# Reshaping a minibinder against a WD40 repeat protein

The target was a WD40 repeat domain-containing protein from Pseudomonadota, possibly a single domain of it.

Target sequence: AQPTAALFDRTSAVFTLGDGSIRFEGGERTDAHDGAILCAAVHPSGDGVVTGGDDGRLVWSRRGAEPAVLAEAKAQWIDAVDAAPASGLIAFSWGRTLSVIDTADTG

Starting design: QNENTMEIKFDDEFWRRVEASPPGSSVMKRLGSRPVRIARASMLRVKRRMDRKLATSDPAEKRRLLRQMLDIIEAALAQ

The two are predicted to dock like this:
Amino acid sequence: AQPTAALFDRTSAVFTLGDGSIRFEGGERTDAHDGAILCAAVHPSGDGVVTGGDDGRLVWSRRGAEPAVLAEAKAQWIDAVDAAPASGLIAFSWGRTLSVIDTADTG
Amino acid sequence: QNENTMEIKFDDEFWRRVEASPPGSSVMKRLGSRPVRIARASMLRVKRRMDRKLATSDPAEKRRLLRQMLDIIEAALAQ
Repeated sequence: AQPTAALFDRTSAVFTLGDGSIRFEGGERTDAHDGAILCAAVHPSGDGVVTGGDDGRLVWSRRGAEPAVLAEAKAQWIDAVDAAPASGLIAFSWGRTLSVIDTADTG
Repeated sequence: QNENTMEIKFDDEFWRRVEASPPGSSVMKRLGSRPVRIARASMLRVKRRMDRKLATSDPAEKRRLLRQMLDIIEAALAQ
């Protein structure tokens, strides 16, 4: 699949692909979404990326770990995401809704 | 009670409650262990911009709106 975006986390380049997967520099690949990736941002921790898809999921992908679903928008596309590393927050949008989630307490 | 959420949703129900609250009041929410107090007037300014910008399909405009929301929440956390 062709890359649709490239981001740089604290480690290296991370590529979002047109089939909903993530490829890390060095070749590791993970299937983050059952659908297209519509938006991406570096996770507030600097480790990996957060992506939103037309599968209605907000997903955190990082090297050596299974993807983690951070939020679901129930049958709507998550079409924008941004992050605030200093506060540990992620904002994302779906339909006419904005959401802000707190990642500072994740273990 | 459901006060200890890791998420604040700014959906139609949220906005109805904000608009119905008294002028000069604040919205109190929690993000994990962190209280967030935002003036009603600040929330309504966000809503006006949201209404204008969510009509667009431009991804860059949506990301700028998200940045504005993050800035407001971060300022509230610093209080």

The 79-residue binder laid its first strand alongside target L98 to D102, pairing backbone to backbone. Its third helix rested L66 and L70 on a largely nonpolar patch around target A91, while K62, R63 and R67 formed salt bridges with target D79 and D82. Residues belong to the binder unless marked as the target's.

Every structure and outcome here came from a prediction model, and no binding was measured.

## Mutant 1: E7L+L31M+L70V

E7L+L31M+L70V likely made the binder much looser than the starting design. Position 7 lost its hydrogen bond to target S99, and M31 let go of target V100 and D102. The shorter V70 only grazed target A84 and A91, leaving most of leucine's patch uncovered. Any of these could have contributed.

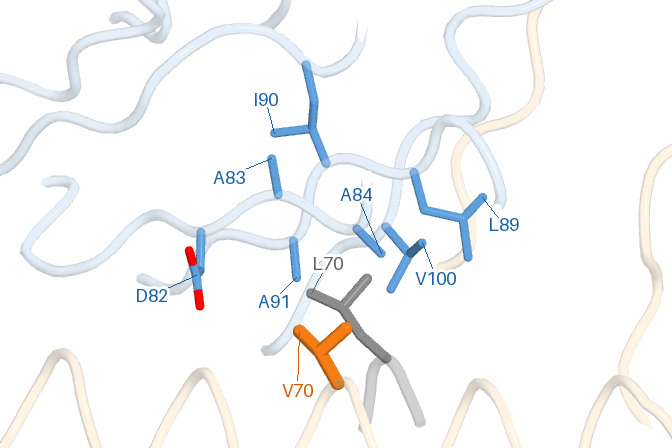
L70V near target A84, L89 and A91, with the old side chain gray, the new one orange and target residues blue. Dashes in these pictures mark polar contacts in a single prediction; a bond that most other predictions lack is treated as absent in the text.

## Mutant 2: L66D

L66D left the predicted hold far looser. Leucine in the third helix had covered target A80, V81, D82, A91 and F92; aspartate hardly reached that surface, and K62 lost its salt bridge to target D79. A negative charge probably suited neither the nonpolar patch nor its acidic border.

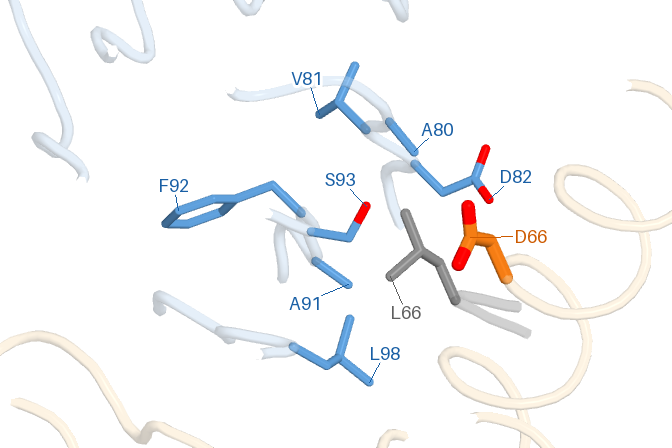
L66D beside target A80, V81, D82, A91 and F92.

## Mutant 3: L65F

The computed binding outcome for L65F was a wash. Phenylalanine leaned on target L98 as leucine had, so the larger ring apparently fitted without adding anything useful.

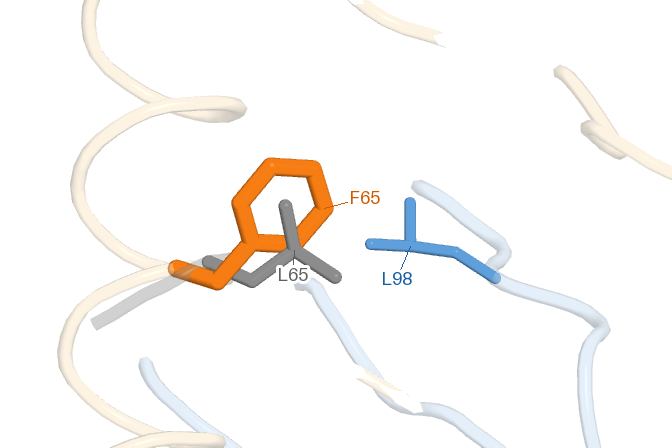
L65F beside target L98.

## Mutant 4: K9E+L65M+L70M

For K9E+L65M+L70M, the predicted verdict was neutral. E9 settled against target W94 and T97, while M65 released target L98. Unlike the earlier valine, M70 kept leucine's contacts and also reached target I90, suggesting that this site accommodates a long nonpolar chain.

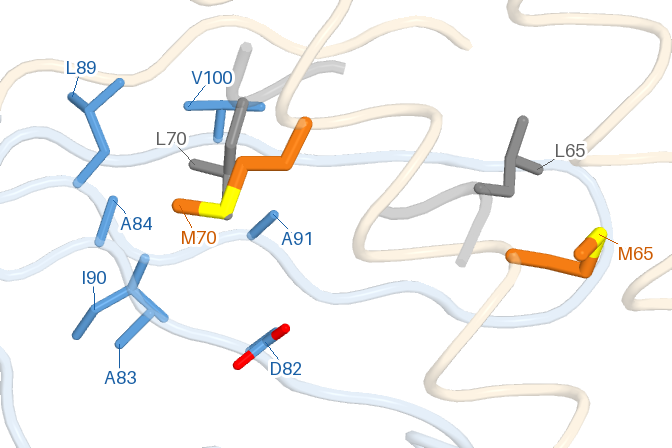
L70M and L65M, with target A83, A84, L89, I90 and A91.

## Mutant 5: T5I

T5I likely made the binder tighter, and it became the best design so far. Threonine in the first strand had made no lasting contact, whereas isoleucine nestled against target L70 and I101. Covering these nonpolar side chains plausibly explained the gain, though other contacts moved too: K53 gained a salt bridge to target D79, and R34 lost its bridge to target D102.

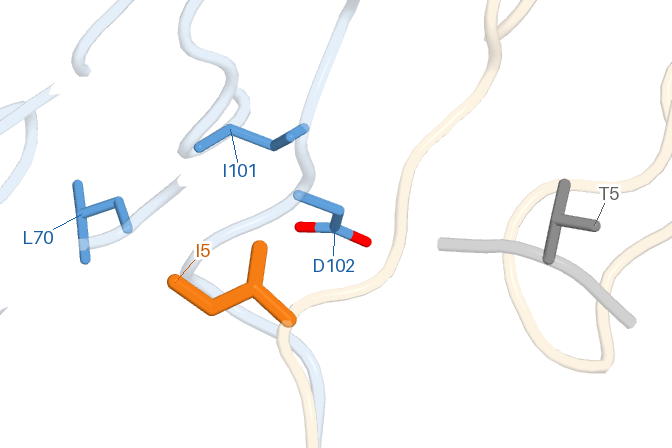
T5I near target L70 and I101, with the old binder laid onto the new pose.

## Mutant 6: L54N

L54N left the modelled hold about as it was with T5I alone. In the second helix, leucine's contact with target R96 gave way to a hydrogen bond from asparagine to the backbone of target G95, apparently an even trade.

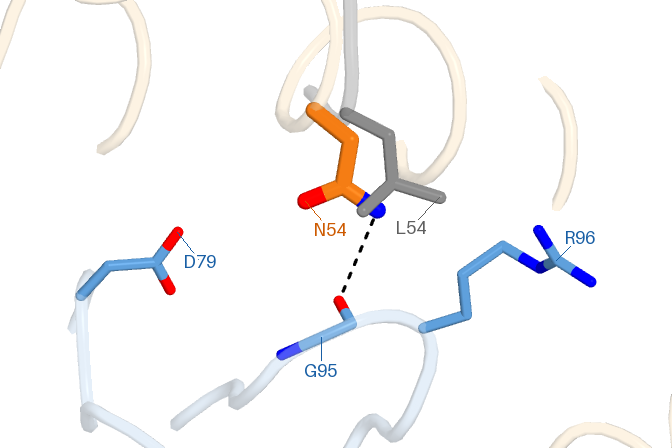
L54N beside target G95 and R96.

## Mutant 7: S33R

Against the best design so far, the predicted binding outcome for S33R was a loss. Neither side chain at this loop position engaged the target consistently. K53 lost a hydrogen bond to the backbone of target G95, but no local contact explained the result.

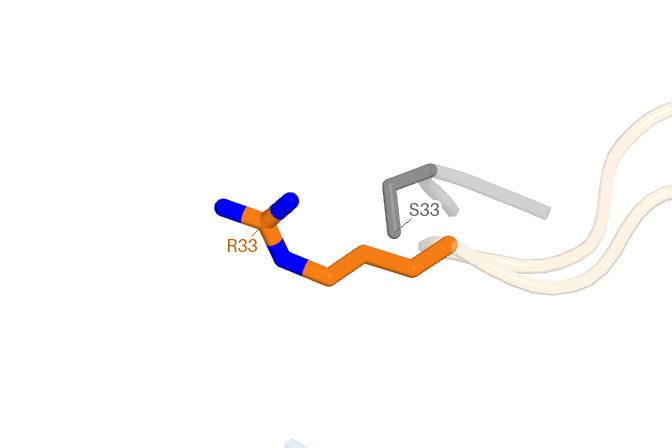
S33R, with the old binder laid onto the new pose and no target residue close enough to draw.

## Mutant 8: D58S

For D58S, the computed verdict was a loss. This loop position had no stable target contact before or after, although K53 slipped off target S93 and M69 off target L98. Aspartate may have helped position the neighbouring helices, but the contacts left the cause open.

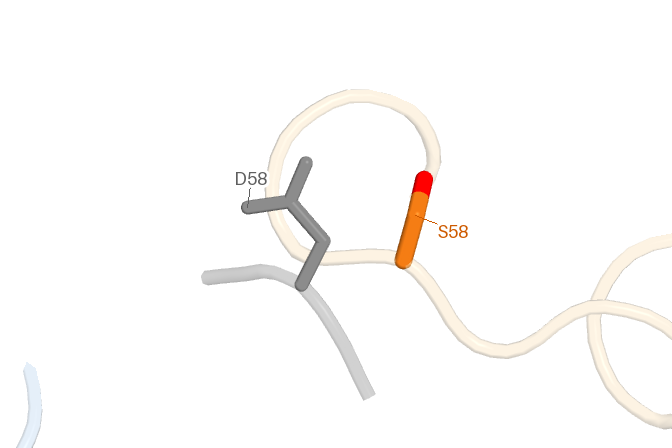
D58S, with no target residue close enough to draw.

## Mutant 9: I5T+E7Y+V46I

I5T+E7Y+V46I likely made the binder looser. The restored threonine only brushed target I101, Y7 gave up glutamate's hydrogen bond to target S99, and position 46 remained marginal to target L98. Undoing T5I was a plausible cause, though it was not isolated here.

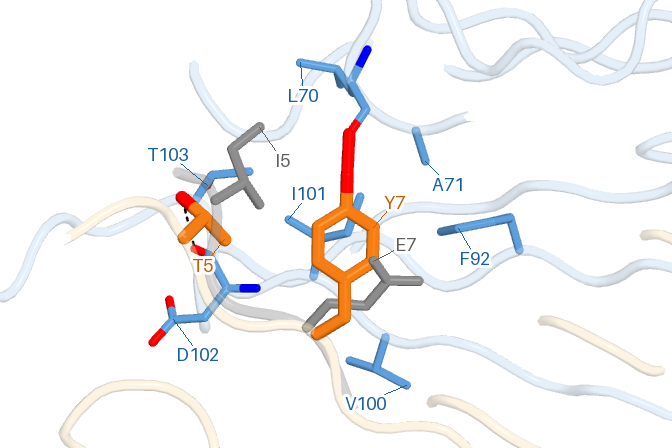
E7Y and I5T near target L70, F92 and I101.

## Mutant 10: W15V

W15V left the predicted hold essentially unchanged. Valine in the first helix could not supply tryptophan's hydrogen bond to the backbone of target R96. Meanwhile the strand pairing slid, with M6 moving from target D102 to target V100 and N4 taking its place. The tryptophan's bond appeared dispensable.

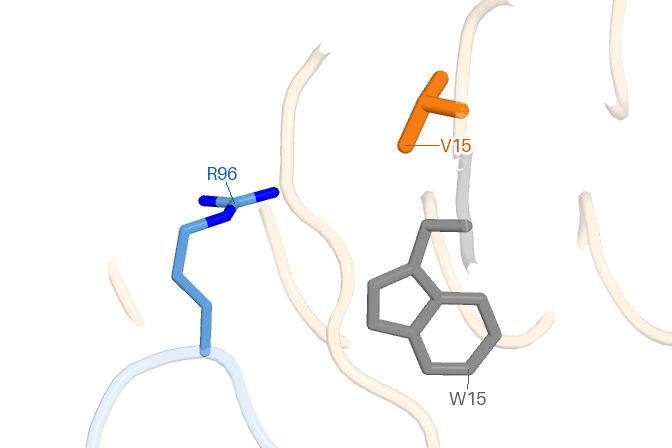
W15V near target R96.

## Mutant 11: E7N+I8F+R63K

The modelled binding outcome for E7N+I8F+R63K was a loss. N7 left target S99 for target F92, and M6 lost its backbone pairing with target D102. F8 kept its backbone bond to target V100, while K63 retained the salt bridge to target D82 and added hydrogen bonds to the backbone of target A40 and V81. The strand may have been disturbed, but no single mutation could be blamed.

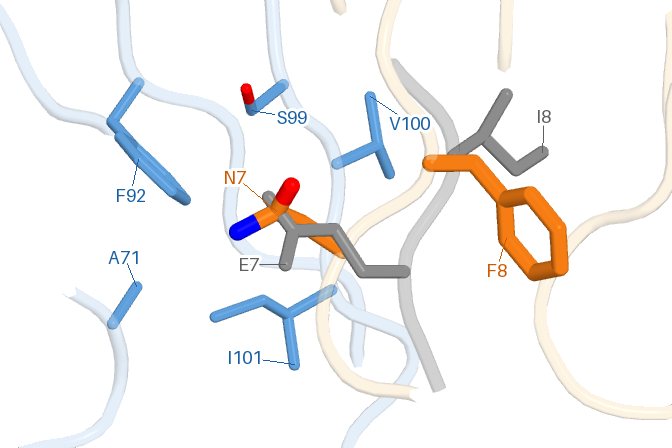
E7N and I8F near target F92, S99, V100 and I101.

## Mutant 12: I5T+M6L+E7Y

For I5T+M6L+E7Y, the predicted verdict was a loss. T5 abandoned target L70 and I101, and L6 no longer paired with target D102. Y7 lay against target S99 and I101 without glutamate's hydrogen bond. As in mutant 9, the result was consistent with isoleucine mattering at position 5.

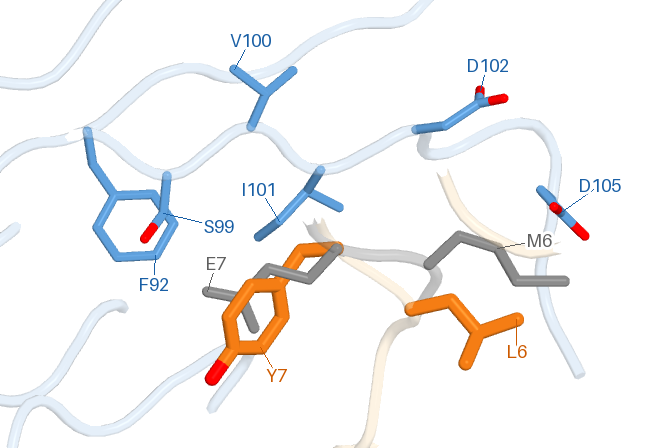
M6L and E7Y near target S99, I101 and D102.

## Mutant 13: K9N+V46I+L54N

K9N+V46I+L54N likely made the binder tighter, and it replaced T5I alone as the best design so far. N9 left target W94 and skimmed target R96 and T97, I46 stayed at the fringe of target L98, and N54 hydrogen-bonded to the backbone of target G95. The first strand slid as it had with W15V. Both that slide and L54N had appeared in neutral mutants, so the gain could be credited only to the combination.

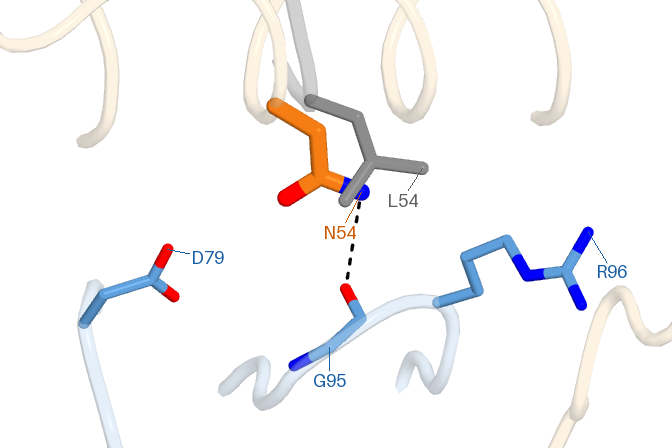
L54N beside target G95 and R96.

## Mutant 14: Q1K+I73K+E74Y

Q1K+I73K+E74Y left the predicted hold far looser, and the binder could no longer be placed reliably. Q1 had made no lasting contact, but I73 had covered target V100 and E74 had hydrogen-bonded to target S87. A charge against nonpolar surface and a bulky ring replacing a polar anchor were both plausible causes, though the new contacts were unknown.

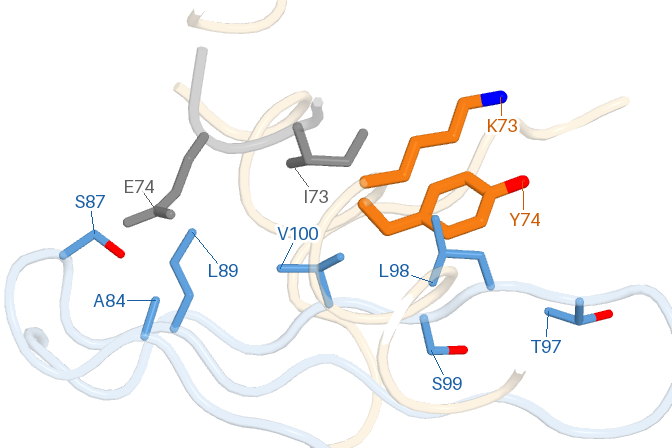
E74Y and I73K near target S87, L89 and V100, with the mutant laid onto the earlier design's pose.

## Mutant 15: E7Y

Compared with mutant 13, the computed binding outcome for E7Y was a wash. In the shifted strand, glutamate touched target T97, and tyrosine extended that contact to target W94 and S99 without evident benefit. Because the pairing had changed, this did not settle its role in mutants 9 and 12.

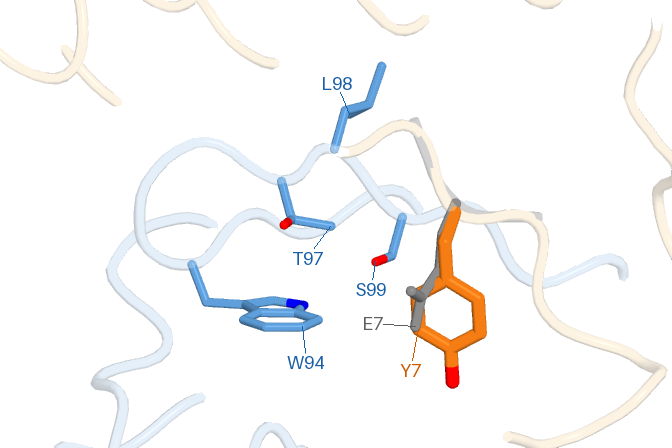
E7Y beside target W94, T97 and S99.

## Mutant 16: N4F

For N4F, the predicted verdict was neutral. Asparagine had paired its backbone with target D102, whereas phenylalanine made only glancing contacts nearby. This bond, just ahead of the first strand, seemed to contribute little.

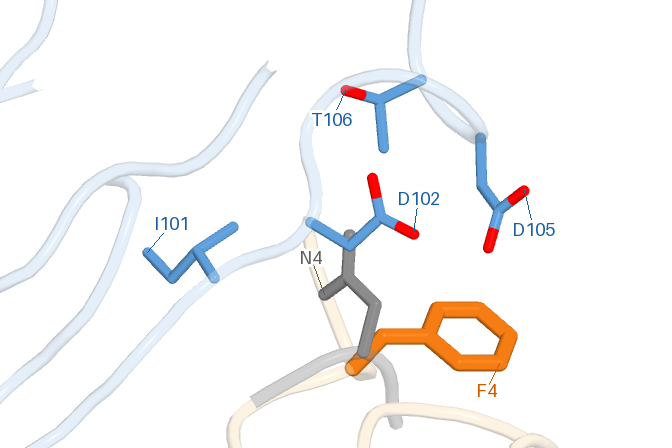
N4F near target I101, D102 and D105.

## Mutant 17: K62R

K62R likely made the binder neither tighter nor looser. Arginine stayed against target D79 but exchanged lysine's salt bridge for a hydrogen bond to that residue's backbone. Either long, basic side chain seemed to suit this acidic spot.

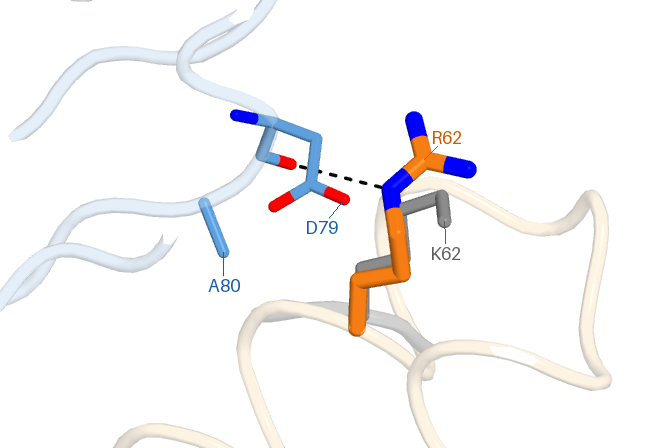
K62R beside target D79 and A80.

## Mutant 18: R67H

R67H left the modelled hold about where it was. Histidine replaced arginine's salt bridge to target D82 with a hydrogen bond and close contact, suggesting that a polar partner sufficed here.

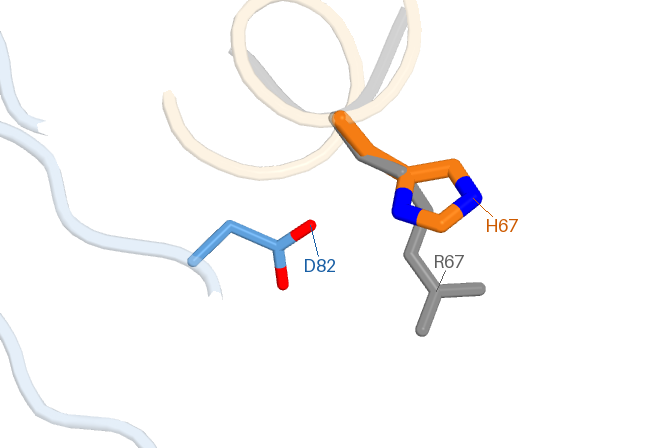
R67H beside target D82.

## What this target wants from a binder

The best design overall was mutant 13, carrying T5I+K9N+V46I+L54N. It was predicted to bind far better than the start, with a confidently modelled interface.

Final design: QNENIMEINFDDEFWRRVEASPPGSSVMKRLGSRPVRIARASMLRIKRRMDRKNATSDPAEKRRLLRQMLDIIEAALAQ

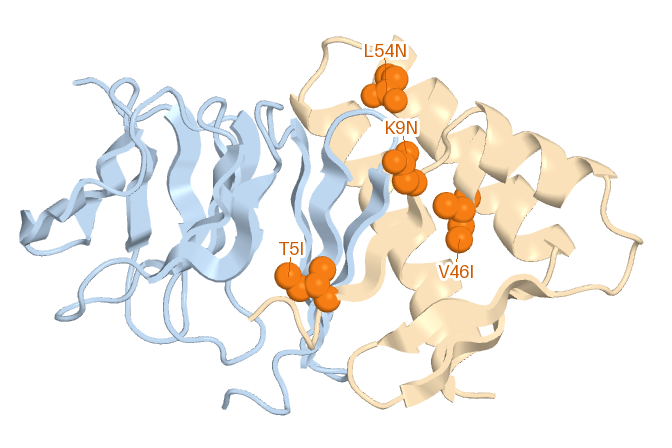
The final complex, with the target pale blue, the binder pale orange and side chains that differ from the start as orange spheres.

The predictions favored a strand paired along the target's edge, where the backbones of M6, I8 and F10 finally met target V100, L98 and R96. A nonpolar side chain at position 5, covering target I101, gave the only gain traceable to one mutation.

In the third helix, they favored leucine at position 66 and leucine or perhaps methionine at 70, over the patch around target A91. I73 against target V100 and E74 against target S87 looked worth keeping, although they were only changed together. Around this core, basic K53, K62, R63 and R67 faced target D79 and D82, with arginine tolerated at 62 and histidine at 67. N54 supplied a hydrogen bond to the backbone of target G95.

The predictions argued most directly against an acidic residue at 66 and, less certainly, against shrinking 70 or charging 73. Extra aromatic bulk at 4, 7 or 65 brought no gain, and the computed losses from S33R and D58S showed that loops away from the contact surface were not automatically safe to change.